A nanobody against a Streptomyces PRC-barrel domain protein

The starting design was a nanobody that sat against a PRC-barrel domain protein from Streptomyces, touching it with all three CDRs and part of the framework.

Target, possibly one domain of the protein: MADDLWSYSPTCGHRSGMDLAGWSVMATDGFVGRVDEHSEEAGDAHLVLDAGAWIFGRLLIPASAVVRCEPEERTIRLGLSRGQVEDAPQHLTETDRADRQYREDVAAYFVAAARARRSAAS

Starting nanobody: QVQLQESGGGLVAAGGSLRLSCAASGNLDSFANVGWYRQAPGKERELVASIQSNGRTNYADSVKGRFTISRDNAKNTVYLAMASLKPEDTAVYYCAARVRISRIPDEDIRTAGLYWGQGTQVTVSS

This is the structural model for those sequences.
Amino acid sequence: MADDLWSYSPTCGHRSGMDLAGWSVMATDGFVGRVDEHSEEAGDAHLVLDAGAWIFGRLLIPASAVVRCEPEERTIRLGLSRGQVEDAPQHLTETDRADRQYREDVAAYFVAAARARRSAAS
Amino acid sequence: QVQLQESGGGLVAAGGSLRLSCAASGNLDSFANVGWYRQAPGKERELVASIQSNGRTNYADSVKGRFTISRDNAKNTVYLAMASLKPEDTAVYYCAARVRISRIPDEDIRTAGLYWGQGTQVTVSS
């Protein structure tokens, strides 16, 4: 279950080798920021979101939260609302991003968010 | 309109302590995040501490273990407790706050809902 968290869905349209830096990131109800960095490393696929001035840090977003990659629009669509993105655990530094406790907090948050989304879908 | 007012700055000897306050003149419950920035002469403004609405805190490496950010919702105030101060901590300290996205009108969130205080000077003497 947690291992699937750090992988792109086979249906989201991500292809190996895409350069996502600078792409817009859209929550279900609007824009939340741009991709700062990203990785497709097996078992660790993710985006780092730069939300500009609306947060005081960066967000680590597991690849499983991506529901669609739209290359023609240079847009990533997440399966989360803007409020859910806002409440995700933030980090300030690359050292903090690699911290085990931070990574566990991120994993727990997004697993819970994914379960809530599946429970709300009809 | 939300206003932020910092207080608590001043001159302090190296090794000393100060507590900065950031009082909001608005609905503090509307803030998702509050941060403290500082700007030393000739340097860029840097984020030194932040606190999310759920209480999660983050600190720059240069202040970890010495600074503590906290929030008092009853007083509508965020604090920065600074201990073991060094001359390198000399700067103007700014409070910044971001309104929750759900309370922002239909517009680009990059610029909407971010508020700054006027700053308070902290000077640490050798």

Residues are numbered sequentially along each chain, not by an antibody scheme. The nanobody's Asn33, Tyr37, Leu47, Ser50, Ala96 and Leu114 surrounded Phe56 on a target loop. CDR2 lay along the target loop running from Ala88 to Leu92, and its Arg56 formed a salt bridge with target Asp105. CDR3 covered target Phe31, Val32 and Trp54, bringing its Arg110 close to the like-charged target Arg34.

All structures were predicted, and the effect of each replacement was judged by computation, not measured. Each trial altered the parent, meaning the best nanobody up to that point.

Trial 1. Aspartate in place of Ala32, alanine in place of Val34, isoleucine in place of Asn58 and isoleucine in place of Leu114 were together predicted to destabilize the complex. Ile58 extended its contact from target Leu92 to Gln90 and His91, while Ile114 moved from target Phe56 to Ala53. Asp32 put a negative charge beside target Glu86, where alanine had simply packed, and the binder's Asn33 lost its hydrogen bond to target Gln90. Charge repulsion was a plausible cause, though it was not tested alone.

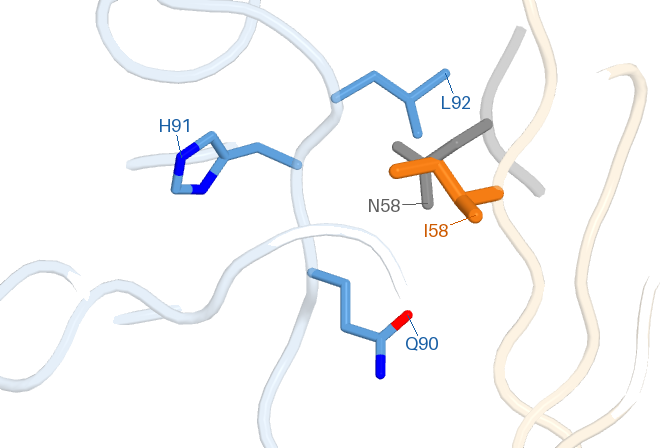
Isoleucine in place of Asn58 near target Gln90, His91 and Leu92, with the old side chain gray, the new one orange and the target's residues blue. In every panel, a dashed line is a polar contact in that particular model; some don't hold up in repeat predictions, and the text doesn't count them.

Trial 2. With tyrosine in place of Arg56 and tyrosine in place of Ala97, predicted affinity rose. Tyr56 gave up the salt bridge to target Asp105 but hydrogen-bonded to that residue instead, packing against both it and target Pro89. An aromatic ring suits the flat face of a proline, and the hydroxyl can still satisfy a carboxylate. Tyr97 made no lasting contact, so position 56 seemed the likelier source of the gain. Both replacements were carried forward.

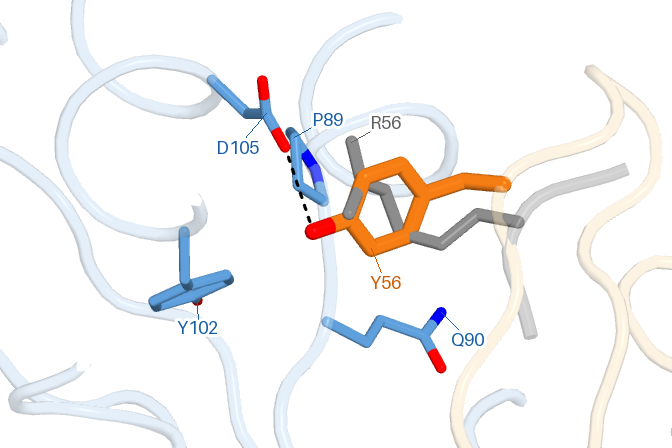
Tyrosine in place of Arg56, with target Pro89, Gln90, Tyr102 and Asp105.

Trial 3. Tryptophan in place of Asn33, with isoleucine in place of Tyr59, ranked lower than the parent. Asn33, in CDR1, had hydrogen-bonded to target Gln90 and the backbone of target Trp54. Tryptophan kept only the packing on target Phe56, and the binder's Tyr56 also lost its hydrogen bond. Position 59 had hardly touched the target, which suggested that the trouble lay with a bulky ring in a polar spot.

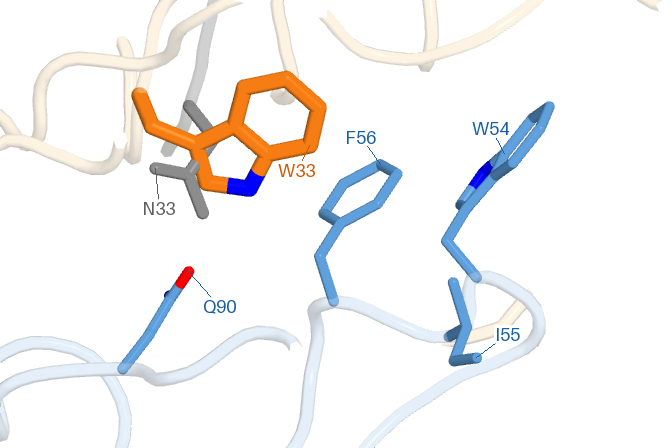
Tryptophan in place of Asn33, with target Trp54, Ile55, Phe56 and Gln90.

Trial 4. Asparagine in place of Arg110 was computed to be unfavorable. Despite its charge, this CDR3 arginine had packed against target Phe31 and Arg34. Asparagine removed the repulsion but only grazed Phe31 and the target loop from Ala51 to Ala53. The lost packing apparently outweighed any electrostatic relief.

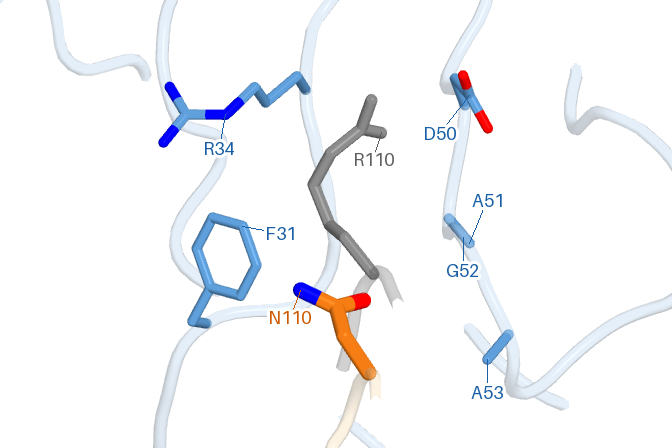
Asparagine in place of Arg110, with target Phe31, Arg34, Asp50, Ala51, Gly52 and Ala53.

Trial 5. Leucine in place of Arg110 was predicted to stabilize the complex. Like asparagine, it removed the positive charge beside target Arg34, but it went on packing against that residue and target Phe31. The comparison suggested that the site favored an uncharged side chain with enough hydrocarbon to cover an aromatic ring and an arginine's stem. Leu110 joined the parent.

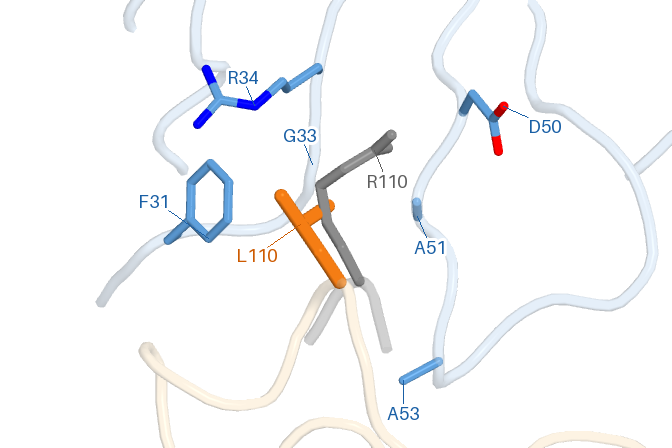
Leucine in place of Arg110, with target Phe31, Gly33, Arg34, Asp50, Ala51 and Ala53.

Trial 6. Isoleucine in place of Leu114 left predicted affinity about the same. The contact between this CDR3 position and target Phe56 became marginal, perhaps at little cost because other binder residues surrounded that ring. The parent kept leucine.

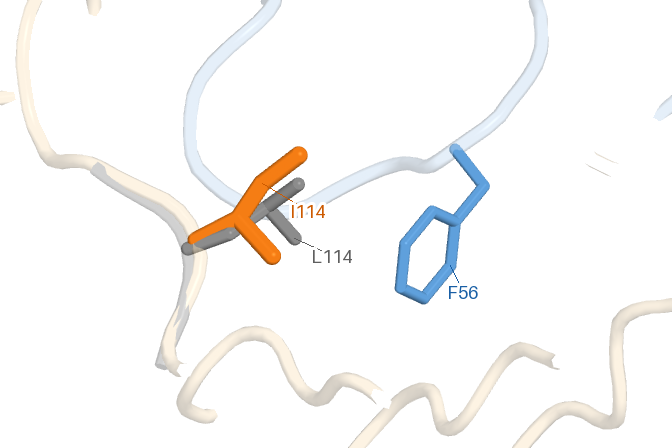
Isoleucine in place of Leu114, beside target Phe56.

Trial 7. Arginine in place of Asn33, methionine in place of Val34, threonine in place of Tyr56 and glutamate in place of Leu110 were expected to hurt badly. Arg33 kept a hydrogen bond to target Gln90, Met34 stayed peripheral, and Glu110 even formed a salt bridge with target Arg34. Thr56, however, lost tyrosine's hold on target Pro89, Tyr102 and Asp105. An attractive new charge pair did not rescue the combination.

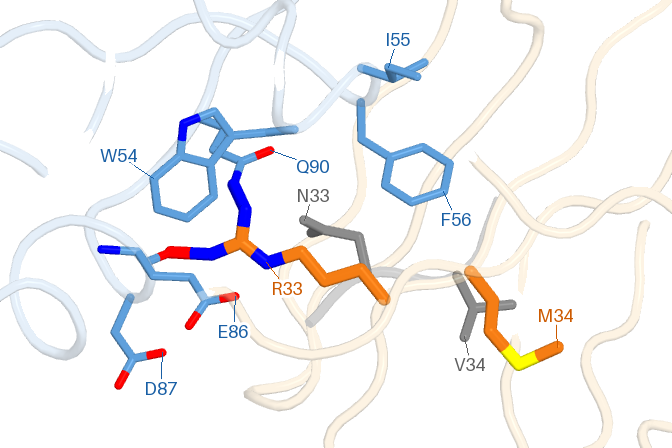
Arginine in place of Asn33 and methionine in place of Val34, with target Trp54, Ile55, Phe56, Glu86, Asp87 and Gln90.

Trial 8. With serine in place of Gln52, phenylalanine in place of Tyr97, methionine in place of Ile109 and histidine in place of Ala112, predicted affinity fell sharply. Gln52 had hydrogen-bonded to the backbone of target Ala88 and Gln90, which the shorter serine did not reach. Met109 touched target Trp54 but let go of Phe31 and Val32, along with a backbone hydrogen bond to target Ala53. Phe97 and His112 found no steady partner. Both CDR2 and CDR3 had loosened, so no single replacement could be blamed.

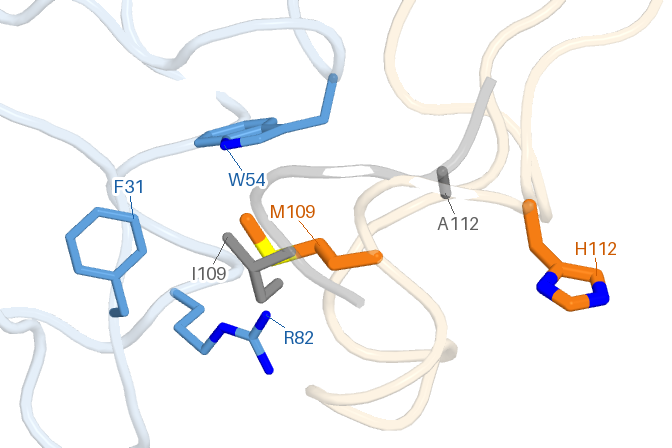
Methionine in place of Ile109 and histidine in place of Ala112, with target Phe31, Trp54 and Arg82 and the old binder laid onto the new pose.

Trial 9. Phenylalanine in place of Ile109 ranked lower. The ring still packed on target Phe31, Val32 and Trp54, but the backbone hydrogen bond to target Ala53 disappeared. So did hydrogen bonds from the binder's Arg98 to target Gly52 and from its Ile101 to target Arg82. Isoleucine's compact, branched shape may have let CDR3 settle better on this hydrophobic patch.

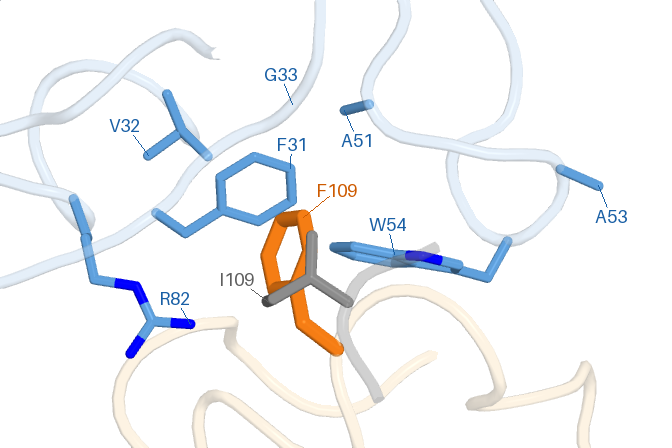
Phenylalanine in place of Ile109, with target Phe31, Val32, Gly33, Ala51, Ala53, Trp54 and Arg82.

Trial 10. Serine in place of Tyr56 was predicted to destabilize the complex severely. Serine offered a hydroxyl without the ring's reach or surface, and contact with target Pro89, Tyr102 and Asp105 vanished. Nearby, the binder's Gln52 and Asn54 lost hydrogen bonds to the backbone of target Gln90 and Asp87, respectively, though Gln52 found another at Glu86. This lone replacement pointed to Tyr56 as an anchor for CDR2.

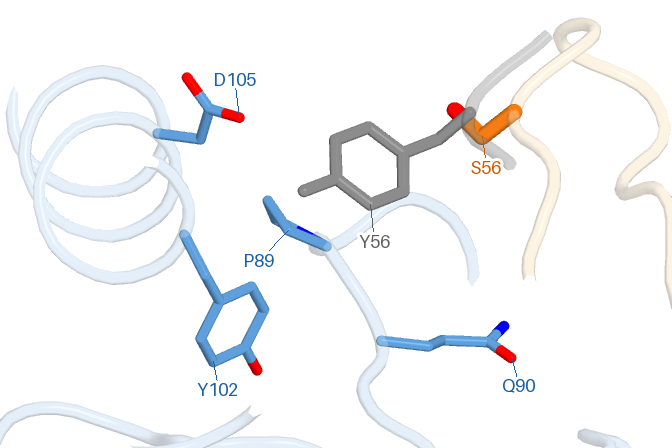
Serine in place of Tyr56, with target Pro89, Gln90, Tyr102 and Asp105.

Trial 11. Tyrosine in place of Val34 and leucine in place of Arg100 were together computed to be unfavorable. Leu100, in CDR3, still packed on target Glu86 but could not keep the salt bridge. Tyr34 only brushed target Phe56, while its neighbor Asn33 traded a hydrogen bond to the backbone of target Trp54 for one to Glu86. Either replacement could have been responsible.

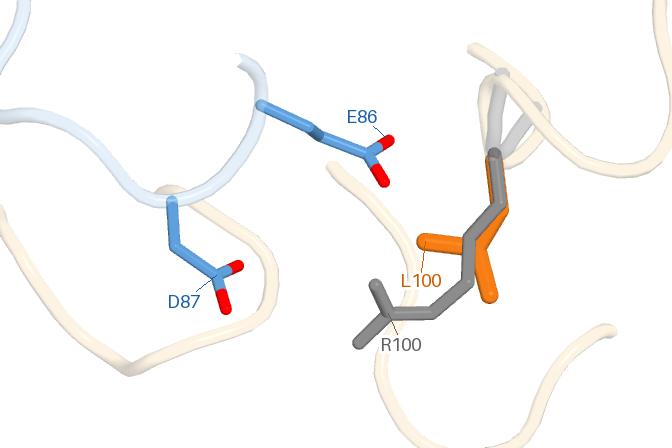
Leucine in place of Arg100, with target Glu86 and Asp87.

Trial 12. Threonine in place of Tyr56, with leucine in place of Arg100, ranked far lower. Thr56 again made no lasting contact, and Leu100 scarcely reached target Glu86. Since serine alone had caused a large predicted loss, the missing tyrosine could account for much of this one.

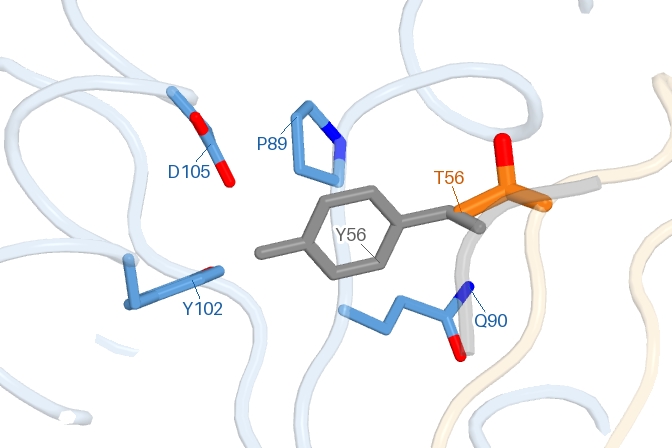
Threonine in place of Tyr56, with target Pro89, Gln90, Tyr102 and Asp105.

Trial 13. Phenylalanine in place of Arg100 was computed to be roughly neutral. The ring packed on target Glu86 without the salt bridge, and the binder's Ile101 and Ile104 lost backbone hydrogen bonds to target Arg82. The charge pair thus seemed dispensable, at least with a large side chain in its place, perhaps because surface salt bridges compete with water. The parent kept arginine.

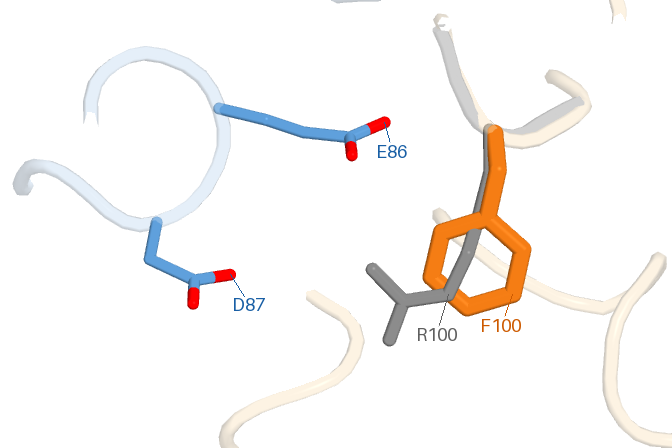
Phenylalanine in place of Arg100, with target Glu86 and Asp87.

Trial 14. Leucine in place of Tyr59 and isoleucine in place of Leu114 ranked level with the parent. Leu59, like tyrosine, only skimmed target Leu92 and Asp96, and this time Ile114 packed on target Phe56. The interface had changed little, and neither replacement was kept.

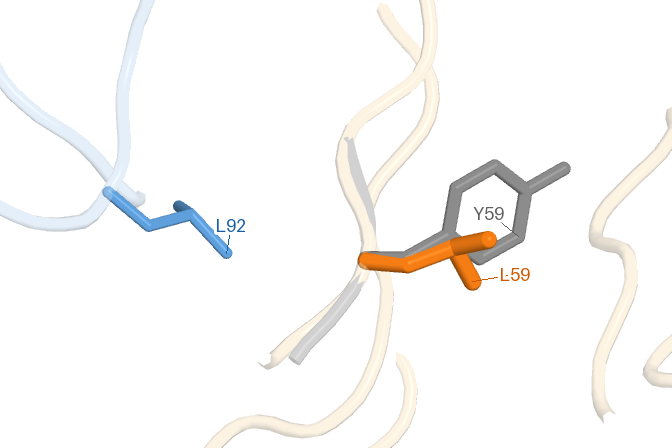
Leucine in place of Tyr59, near target Leu92.

Trial 15. Arginine in place of Ala32 was expected to hurt. It exchanged alanine's packing on target Glu86 for a salt bridge with target Asp87. Meanwhile the binder's Arg100 lost its bridge to Glu86, and its Tyr56 lost the hydrogen bond to target Asp105. Both charged residues tried at position 32 had come with lower rankings, suggesting that a small, neutral one fitted better.

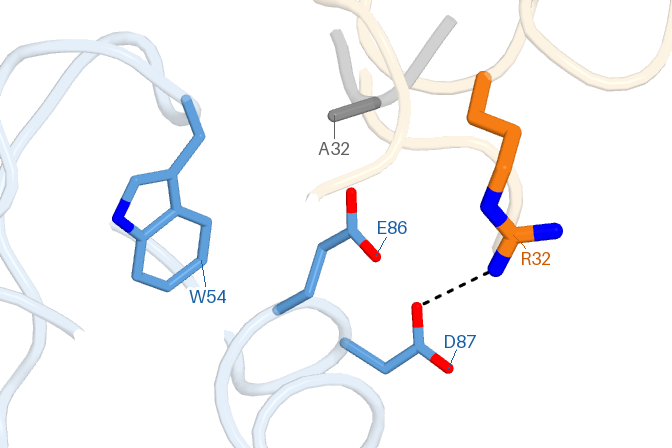
Arginine in place of Ala32, with target Trp54, Glu86 and Asp87.

Trial 16. With threonine in place of Asn33, methionine in place of Val34, alanine in place of Tyr97 and glutamate in place of Ser102, predicted affinity rose. Thr33 lost the hydrogen bond to target Trp54 but kept the one to Gln90, packing against both Gln90 and Phe56. Met34 and Ala97 hardly touched the target, and Glu102 just reached target Arg82. Elsewhere, the binder's Tyr37 shifted from target Phe56 to Ile55, and its Asp61 no longer sat close to the like-charged target Asp96. The gain could not be assigned to one replacement, and all were carried forward, restoring the original Ala97.

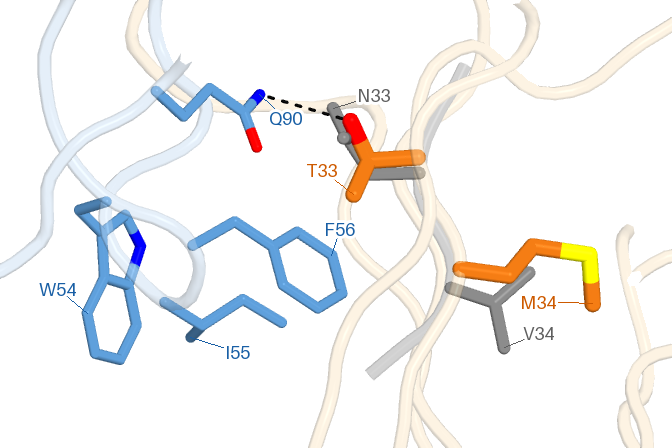
Threonine in place of Asn33 and methionine in place of Val34, with target Trp54, Ile55, Phe56 and Gln90.

Trial 17. Proline in place of Gly35, with methionine in place of Ile101, ranked lower. Met101 reproduced isoleucine's contacts with target Val32, Arg82 and Glu86. Pro35 packed on target Phe56, but the binder's Leu47 and Ser50 lost touch with that ring. Proline may have crowded the site or strained its own strand, though the pair was never separated.

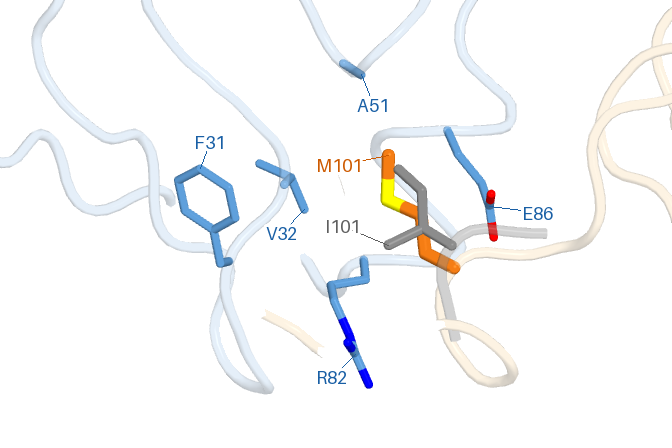
Methionine in place of Ile101, with target Phe31, Val32, Ala51, Arg82 and Glu86.

The best design came from trial 16 and ranked far higher than the start, with a confidently predicted interface. It differed from the start by Thr33, Met34, Tyr56, Glu102 and Leu110.

Final nanobody: QVQLQESGGGLVAAGGSLRLSCAASGNLDSFATMGWYRQAPGKERELVASIQSNGYTNYADSVKGRFTISRDNAKNTVYLAMASLKPEDTAVYYCAARVRIERIPDEDILTAGLYWGQGTQVTVSS

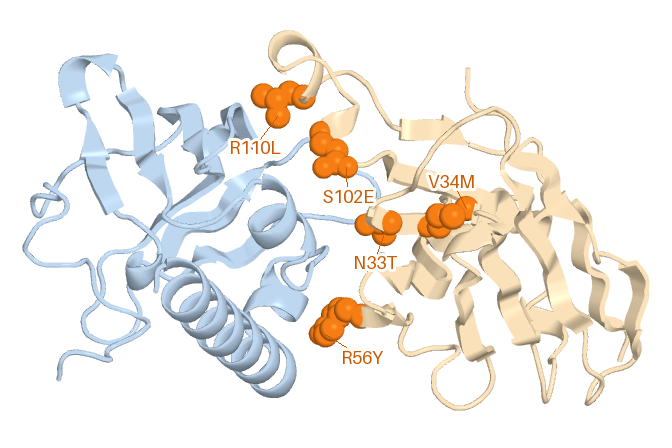
The whole final complex, with the target pale blue, the binder pale orange and the side chains that differ from the start as orange spheres.

For this target, the predictions most clearly favored tyrosine at binder position 56, reaching target Pro89 and Asp105, and leucine at 110, covering target Phe31 and Arg34. Isoleucine was preferred to phenylalanine at 109, beside target Phe31. Less directly, they favored a small polar residue at binder position 33 bonding to target Gln90, glutamine at 52 reaching that loop's backbone, and close packing around target Phe56. Binder positions 59, 100 and 114 tolerated some change. The predictions argued against short side chains at 56, asparagine at 110, a charge at 32, and new salt bridges bought at the expense of existing contacts.